Fitting an antibody to a Finegoldia methyltransferase

A phenylalanine sits where a helix gives way to a loop, with hydrophobic neighbours close by and lysines and glutamates around them. This site belongs to the inducible methylated-DNA--protein-cysteine methyltransferase of Finegoldia, and the binder is an antibody Fv. Every structure and binding effect here is computed, not measured.

Target sequence: MRDIYKSKIGNILIESDGENITKCEFTDFFVEQGNDEIIEQCKRYLDDYFSGKITGQFDNILIDKSDYTTKILKLVCEIPYGMTATYTDIKEKYEEIFNVKTSARAVGRAIGSNDLMILVPCHRVIGKNNTLTGYKFGIEKKKYLLDLEKNNNLL

Starting antibody: VH: EVQLVQSGAEVKKPGSSVKVSCKASGGFFSKPVISWVRQAPGQGLEWMGGIYPGFRFINYAQKFQGRVTITADESTSTAYMELSSLRSEDTAVYYCARNSLRSRSSYTASWGQGTLVTVSS VL: NFMLTQPHSVSESPGKTVTISCTRSSGNIGINYVYWYQQRPGSAPTTVIYRDDKRPSGVPDRFSGSIDSSSNSASLTISGLKTEDEADYYCQSIQLQNYQKVFGGGTKLTVL

Numbering is sequential along each chain. Each step makes its substitutions in the running best, initially the starting antibody, and is compared with it.

The first step evaluates light-chain L96S, and this binder is predicted to bind more strongly than the start. In CDR-L3, serine rests against target Val100 just as leucine did. Light-chain Tyr33 and Tyr35 gain hydrogen bonds to target Asn99, while the salt bridge from light-chain Arg51 to target Glu95 is among the contacts lost. The smaller side chain may let the light chain settle against the target loop. The substitution is carried forward.

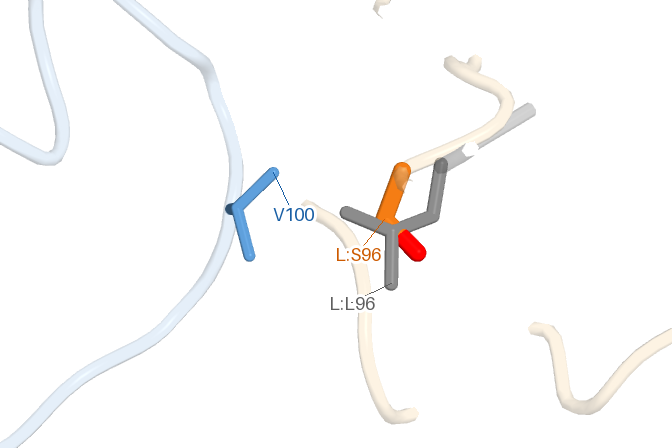
Light-chain L96S beside target Val100, with the old side chain gray, the new one orange and the target blue. These views use one predicted model apiece and draw its polar contacts as dashes; only those that persist from model to model count as bonds in the text.

Light-chain Y35E with light-chain D52A is predicted to leave the binder far less able to bind. Tyr35 in CDR-L1 had hydrogen-bonded to target Asn99, and Asp52 in CDR-L2 had formed a salt bridge with target Lys101. The variant cannot be placed reliably on the target, so lost grip on that loop is only a plausible explanation.

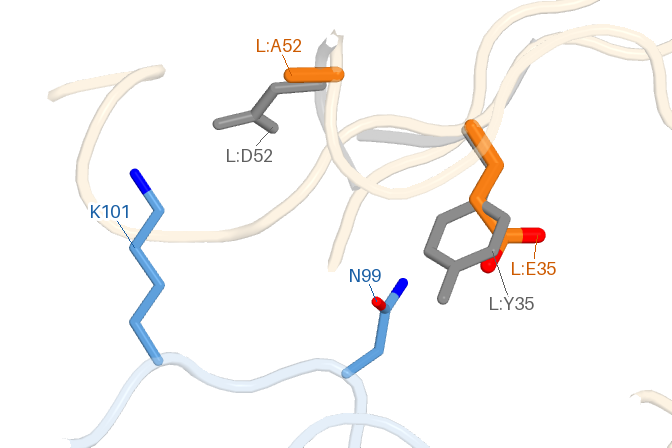
Light-chain Y35E and D52A with target Asn99 and Lys101.

If heavy-chain V33A and light-chain R51K are made, the binder is expected to bind far worse. In the running best, the CDR-H1 valine lies against target Ile97 and the CDR-L2 arginine hydrogen-bonds to the backbone of target Glu92. Alanine offers less hydrophobic surface, and lysine lacks arginine's broad hydrogen-bonding head, but no trustworthy complex emerges to show which matters.

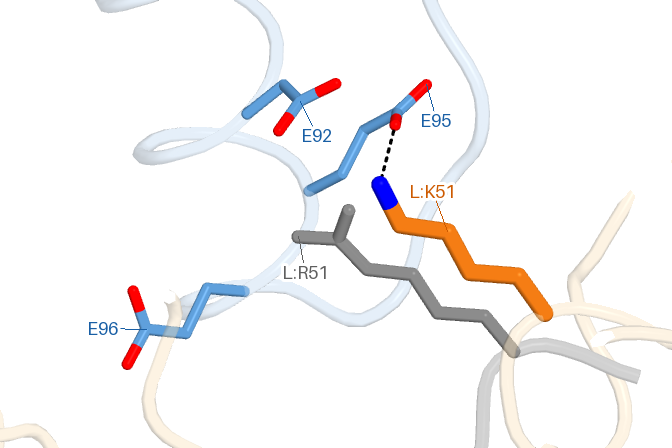
Light-chain R51K with target Glu92, Glu95 and Glu96.

The next step evaluates heavy-chain F55I with light-chain I94A, and predicted binding is stronger. At heavy-chain 55 in CDR-H2, isoleucine keeps phenylalanine's packing against target Lys74, Leu75 and Phe98, and packs against target Glu78 in place of a backbone hydrogen bond. Heavy-chain Lys31 gains a salt bridge to that glutamate, and the CDR-L3 alanine still meets target Asn99. A compact, branched side chain may suit this helical surface, although the credit cannot be divided. Both substitutions are kept.

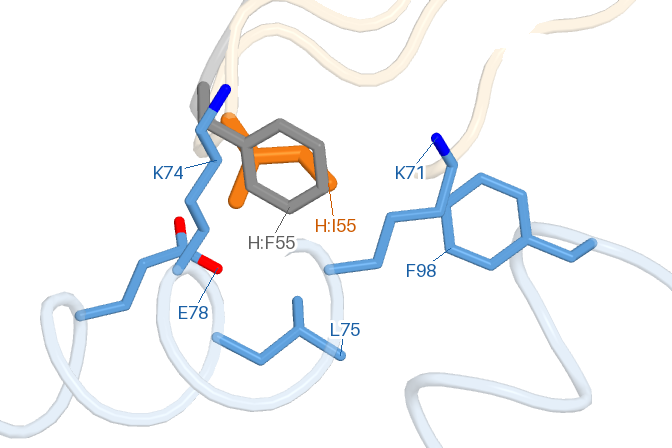
Heavy-chain F55I with target Lys74, Leu75, Glu78 and Phe98.

Heavy-chain V33I with heavy-chain G54H is predicted to leave the binder less able to bind. Isoleucine covers target Glu96 and Ile97 as valine did, and histidine, like glycine, only grazes target Glu78. Despite some new hydrogen bonds elsewhere, heavy-chain Ile55 loses its packing against that glutamate, suggesting that added bulk disturbs the fit of CDR-H2.

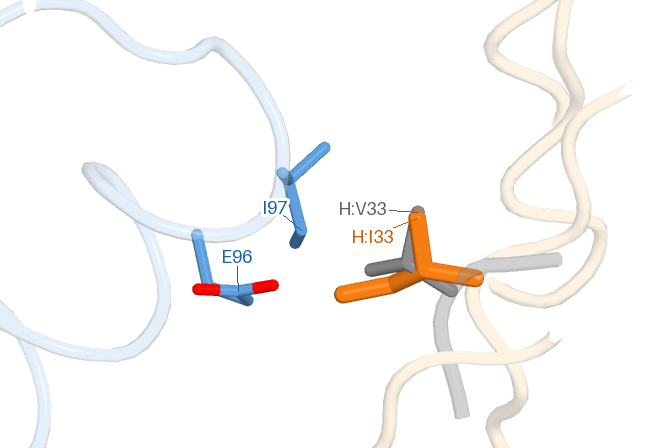
Heavy-chain V33I with target Glu96 and Ile97.

If heavy-chain S100R and light-chain I31W are made, the binder is expected to bind about equally well. The CDR-H3 position hardly reaches target Glu96 with either residue. The CDR-L1 position bonds to target Lys101 backbone to backbone, which tryptophan does as readily as isoleucine. Neither larger side chain finds a new partner, and neither is kept.

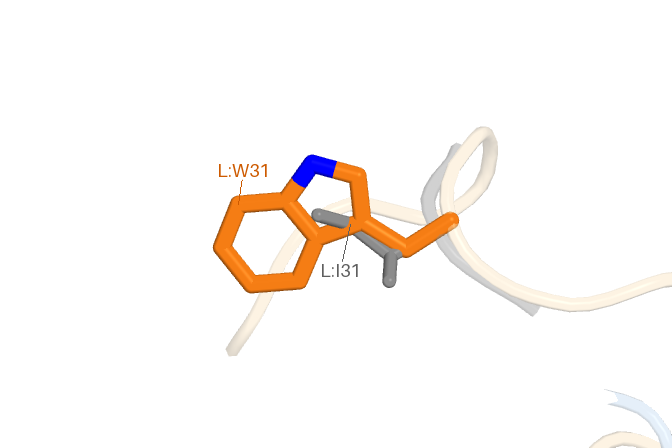
Light-chain I31W, with no target residue near enough to draw.

Evaluating heavy-chain F57Y with light-chain I31R gives a binder predicted to bind more strongly. The CDR-H2 tyrosine stays on target Ile97 and Phe98 but gives up phenylalanine's contact with target Lys71, while the arginine retains the backbone bond to target Lys101. These contacts do not explain the gain. Both substitutions enter the running best.

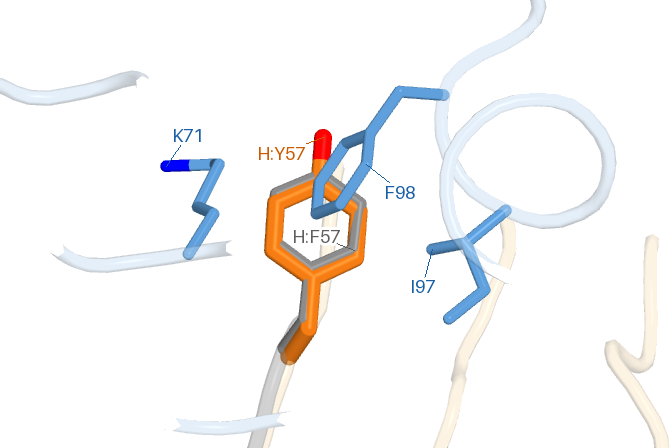
Heavy-chain F57Y with target Lys71, Ile97 and Phe98.

The variant with heavy-chain I55N and light-chain Y99K is modelled as far less able to bind. Asparagine hydrogen-bonds to target Glu78 but abandons isoleucine's packing. The CDR-L3 tyrosine had bonded to target Asp67 and lain against target Lys71, Phe98 and Val100, whereas lysine brings a positive charge close to that of Lys71. Lost hydrophobic contact and repulsion probably both contribute.

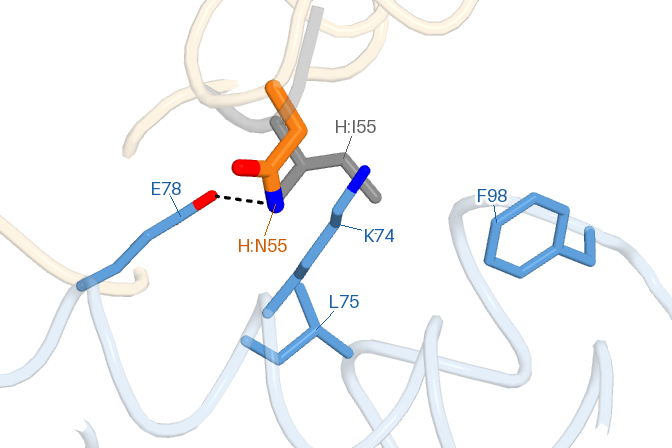
Heavy-chain I55N with target Lys74, Leu75, Glu78 and Phe98.

If heavy-chain Y52P and light-chain S93I are made, predicted binding is far worse. The CDR-H2 tyrosine had hydrogen-bonded to target Glu78 and pressed against target Lys93 and Ile97, while the CDR-L3 serine only brushed target Asn99. No dependable bound arrangement is found. Proline removes the ring and hydroxyl and may distort the loop, though crowding by isoleucine cannot be excluded.

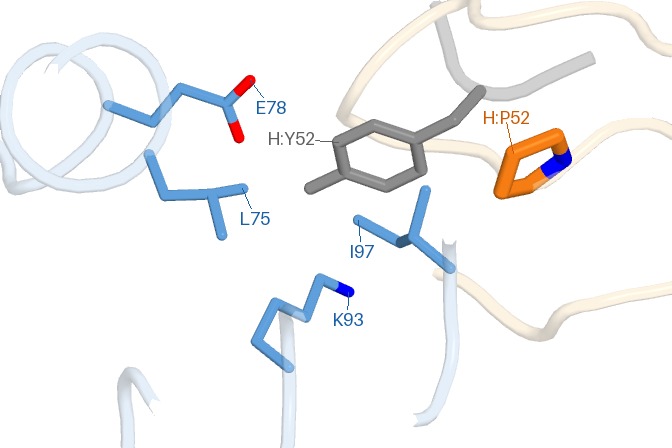
Heavy-chain Y52P with target Leu75, Glu78, Lys93 and Ile97.

Light-chain Y99A is evaluated alone, and this binder is predicted to bind far more weakly. Alanine still touches target Phe98 but loses the hydrogen bond to target Asp67 and the packing against target Lys71 and Val100. Light-chain Ser96 also parts from that valine. Tyrosine's value seems to lie in reach, with a ring spanning helix and loop and a hydroxyl meeting the aspartate.

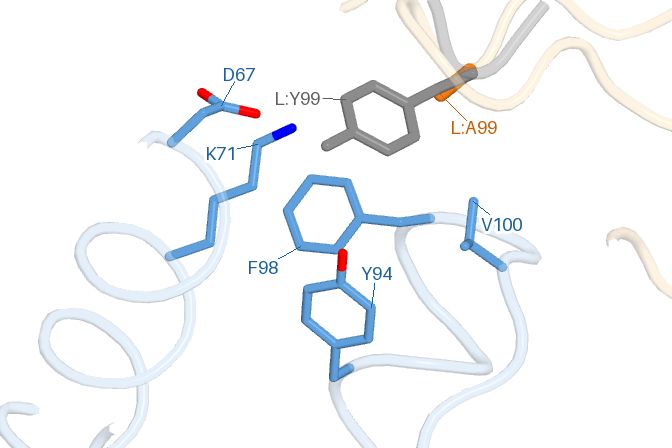
Light-chain Y99A with target Asp67, Lys71, Phe98 and Val100.

Heavy-chain I55L with heavy-chain R104P is predicted to leave the binder much less able to bind. Leucine holds target Lys74, Leu75 and Phe98 but no longer packs against Glu78. In CDR-H3, proline forfeits arginine's salt bridge with target Glu92 and its contact with target Thr88. This step alone cannot separate the losses.

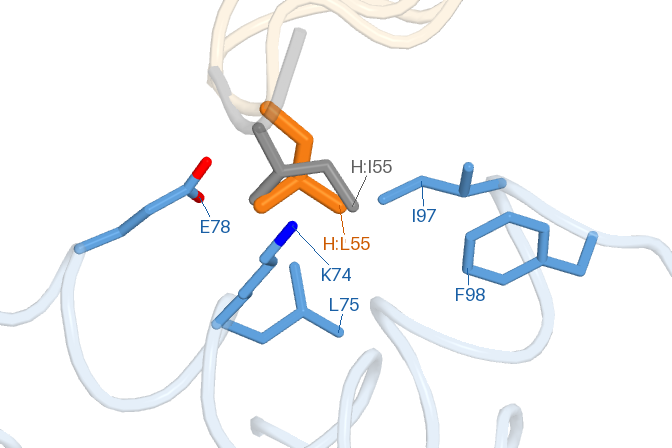
Heavy-chain I55L with target Lys74, Leu75, Glu78 and Phe98.

If heavy-chain R104Y and light-chain D52Y are made, the binder is expected to bind worse. The salt bridges to target Glu92 and Lys101 disappear, and the tyrosines merely skim the surface. Light-chain Gly30 also loses its backbone hydrogen bond to that lysine. Neutral rings appear to be poor replacements for one or both charges.

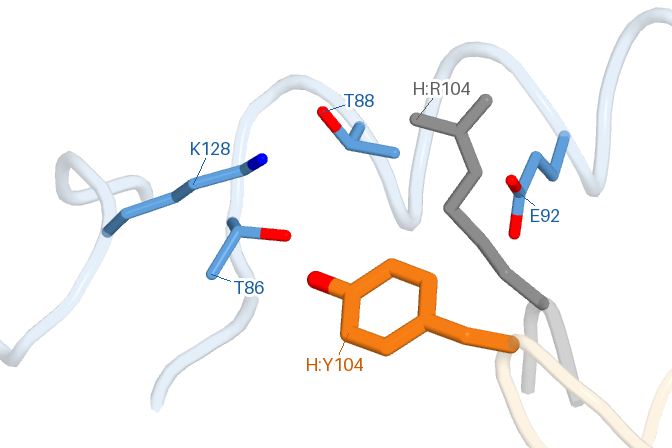
Heavy-chain R104Y with target Thr86, Thr88 and Glu92.

The next step evaluates heavy-chain L101K, which is predicted to bind about as strongly as the running best. The CDR-H3 leucine had packed against target Glu92 and made a backbone hydrogen bond to target Glu96. Lysine instead forms a salt bridge with Glu92, while light-chain Arg51 loses its bond to that residue's backbone. Gains and losses may cancel, and leucine stays.

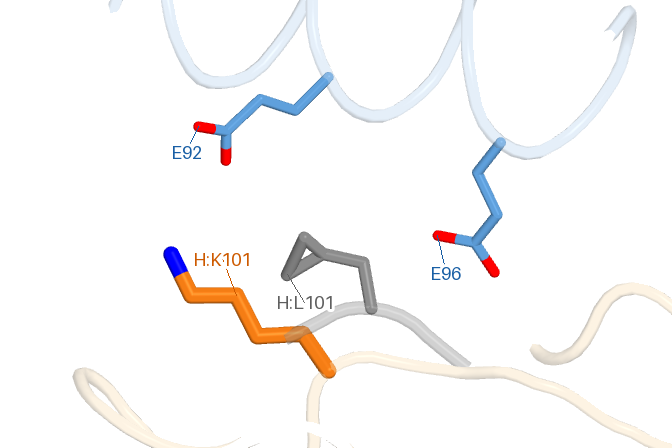
Heavy-chain L101K with target Glu92 and Glu96.

Heavy-chain I55L by itself is predicted to leave the binder far less able to bind. Packing against target Glu78 is again lost, along with the backbone bond from heavy-chain Leu101 to target Glu96. Leucine matches isoleucine in size but branches one carbon farther out, so shape appears to matter beyond hydrophobicity. This substitution could account for the earlier result with heavy-chain R104P.

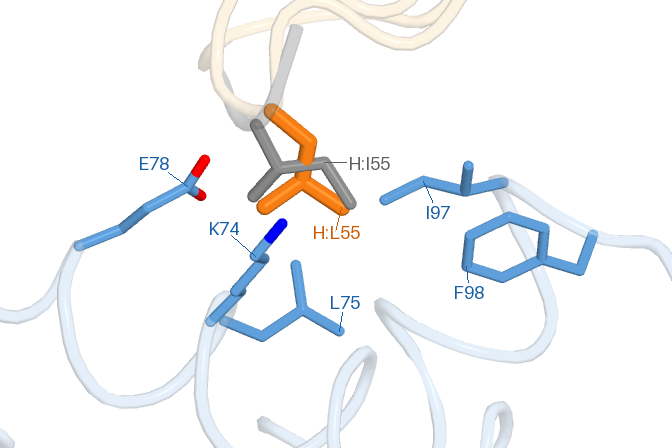
Heavy-chain I55L among target Lys74, Leu75, Glu78, Ile97 and Phe98.

If heavy-chain I55L is made with light-chain Y35Q, the binder is expected to bind worse. Leucine here packs only against target Lys74 and Leu75. Glutamine hydrogen-bonds to target Asn99, which the tyrosine scarcely reaches in the running best, and light-chain Gln92 bonds to it too. The penalty is milder than for leucine alone, so these bonds may partly compensate.

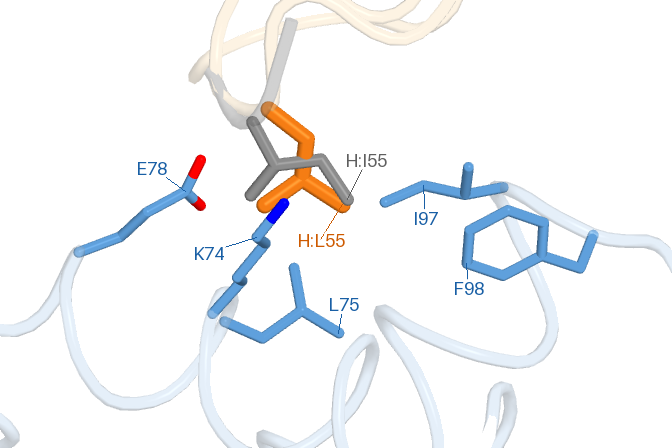
Heavy-chain I55L beside target Lys74, Leu75, Glu78 and Phe98.

Evaluating heavy-chain G54S with heavy-chain R104G gives about the same predicted strength as the running best. Serine adds packing and a hydrogen bond to target Glu78, while glycine in CDR-H3 lets go of target Thr88 and Glu92. Either the arginine contributes little or the serine repays its loss. Neither substitution is kept.

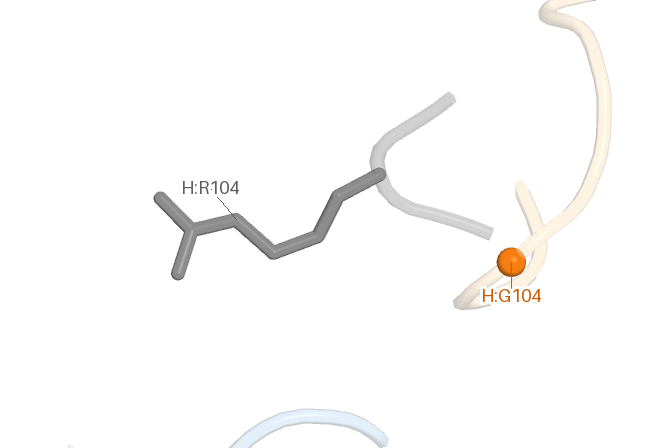
Heavy-chain R104G, with the old binder overlaid on the new pose and no target residue near enough to draw.

Heavy-chain I55L with light-chain Y99N is predicted to leave the binder far less able to bind. Leucine again lacks the packing against target Glu78. Asparagine touches target Phe98 and bonds to the backbone of target Ile97, but loses tyrosine's contacts with target Asp67, Lys71 and Val100. The new hydrogen bond apparently cannot make up for the lost packing.

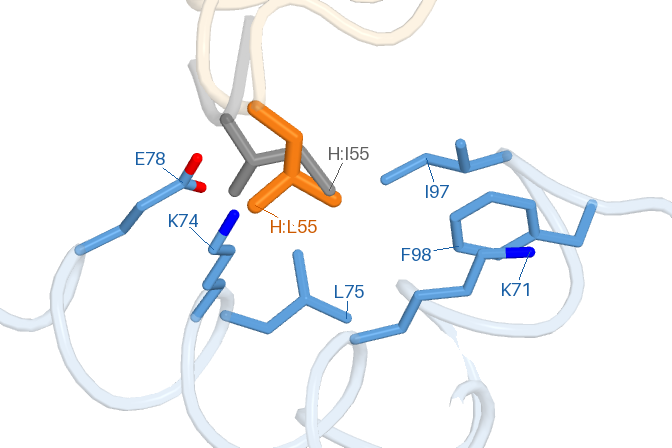
Heavy-chain I55L with target Lys71, Lys74, Leu75, Glu78 and Phe98.

The best design overall carries heavy-chain F55I and F57Y with light-chain I31R, I94A and L96S. It is predicted to bind far better than the start, through a confidently modelled interface.

Final antibody: VH: EVQLVQSGAEVKKPGSSVKVSCKASGGFFSKPVISWVRQAPGQGLEWMGGIYPGIRYINYAQKFQGRVTITADESTSTAYMELSSLRSEDTAVYYCARNSLRSRSSYTASWGQGTLVTVSS VL: NFMLTQPHSVSESPGKTVTISCTRSSGNIGRNYVYWYQQRPGSAPTTVIYRDDKRPSGVPDRFSGSIDSSSNSASLTISGLKTEDEADYYCQSAQSQNYQKVFGGGTKLTVL

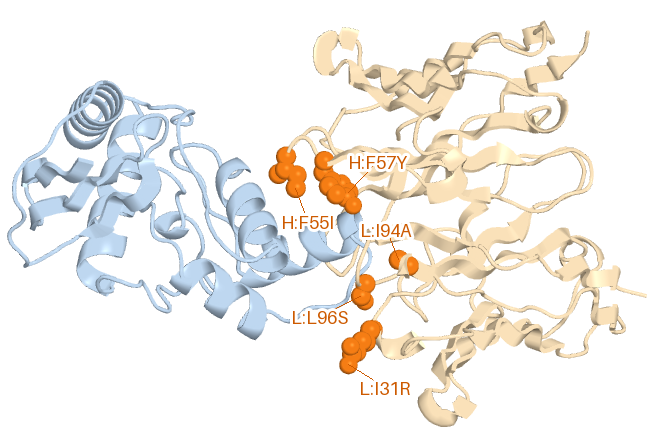
The final complex, with the target pale blue, the binder pale orange and side chains that differ from the start as orange spheres.

The predictions favor a binder that closely covers the hydrophobic patch around target Leu75, Ile97 and Phe98. The clearest preferences are isoleucine at heavy-chain 55, which also packs against target Glu78, and tyrosine at light-chain 99, which reaches target Asp67. Paired substitutions give less direct support to tyrosines at heavy-chain 52 and 57 and valine at heavy-chain 33.

Along the target loop from Asn99 to Lys101, the predictions favor small residues, with serine at light-chain 96 and possibly alanine at light-chain 94. They also lean toward keeping light-chain Asp52 and Arg51 opposite target Lys101 and Glu95, while heavy-chain 100 and 101 tolerate the changes tried. The things to avoid are leucine and probably polar residues at heavy-chain 55, short or positively charged residues at light-chain 99, and extra bulk at heavy-chain 33 and 54 together.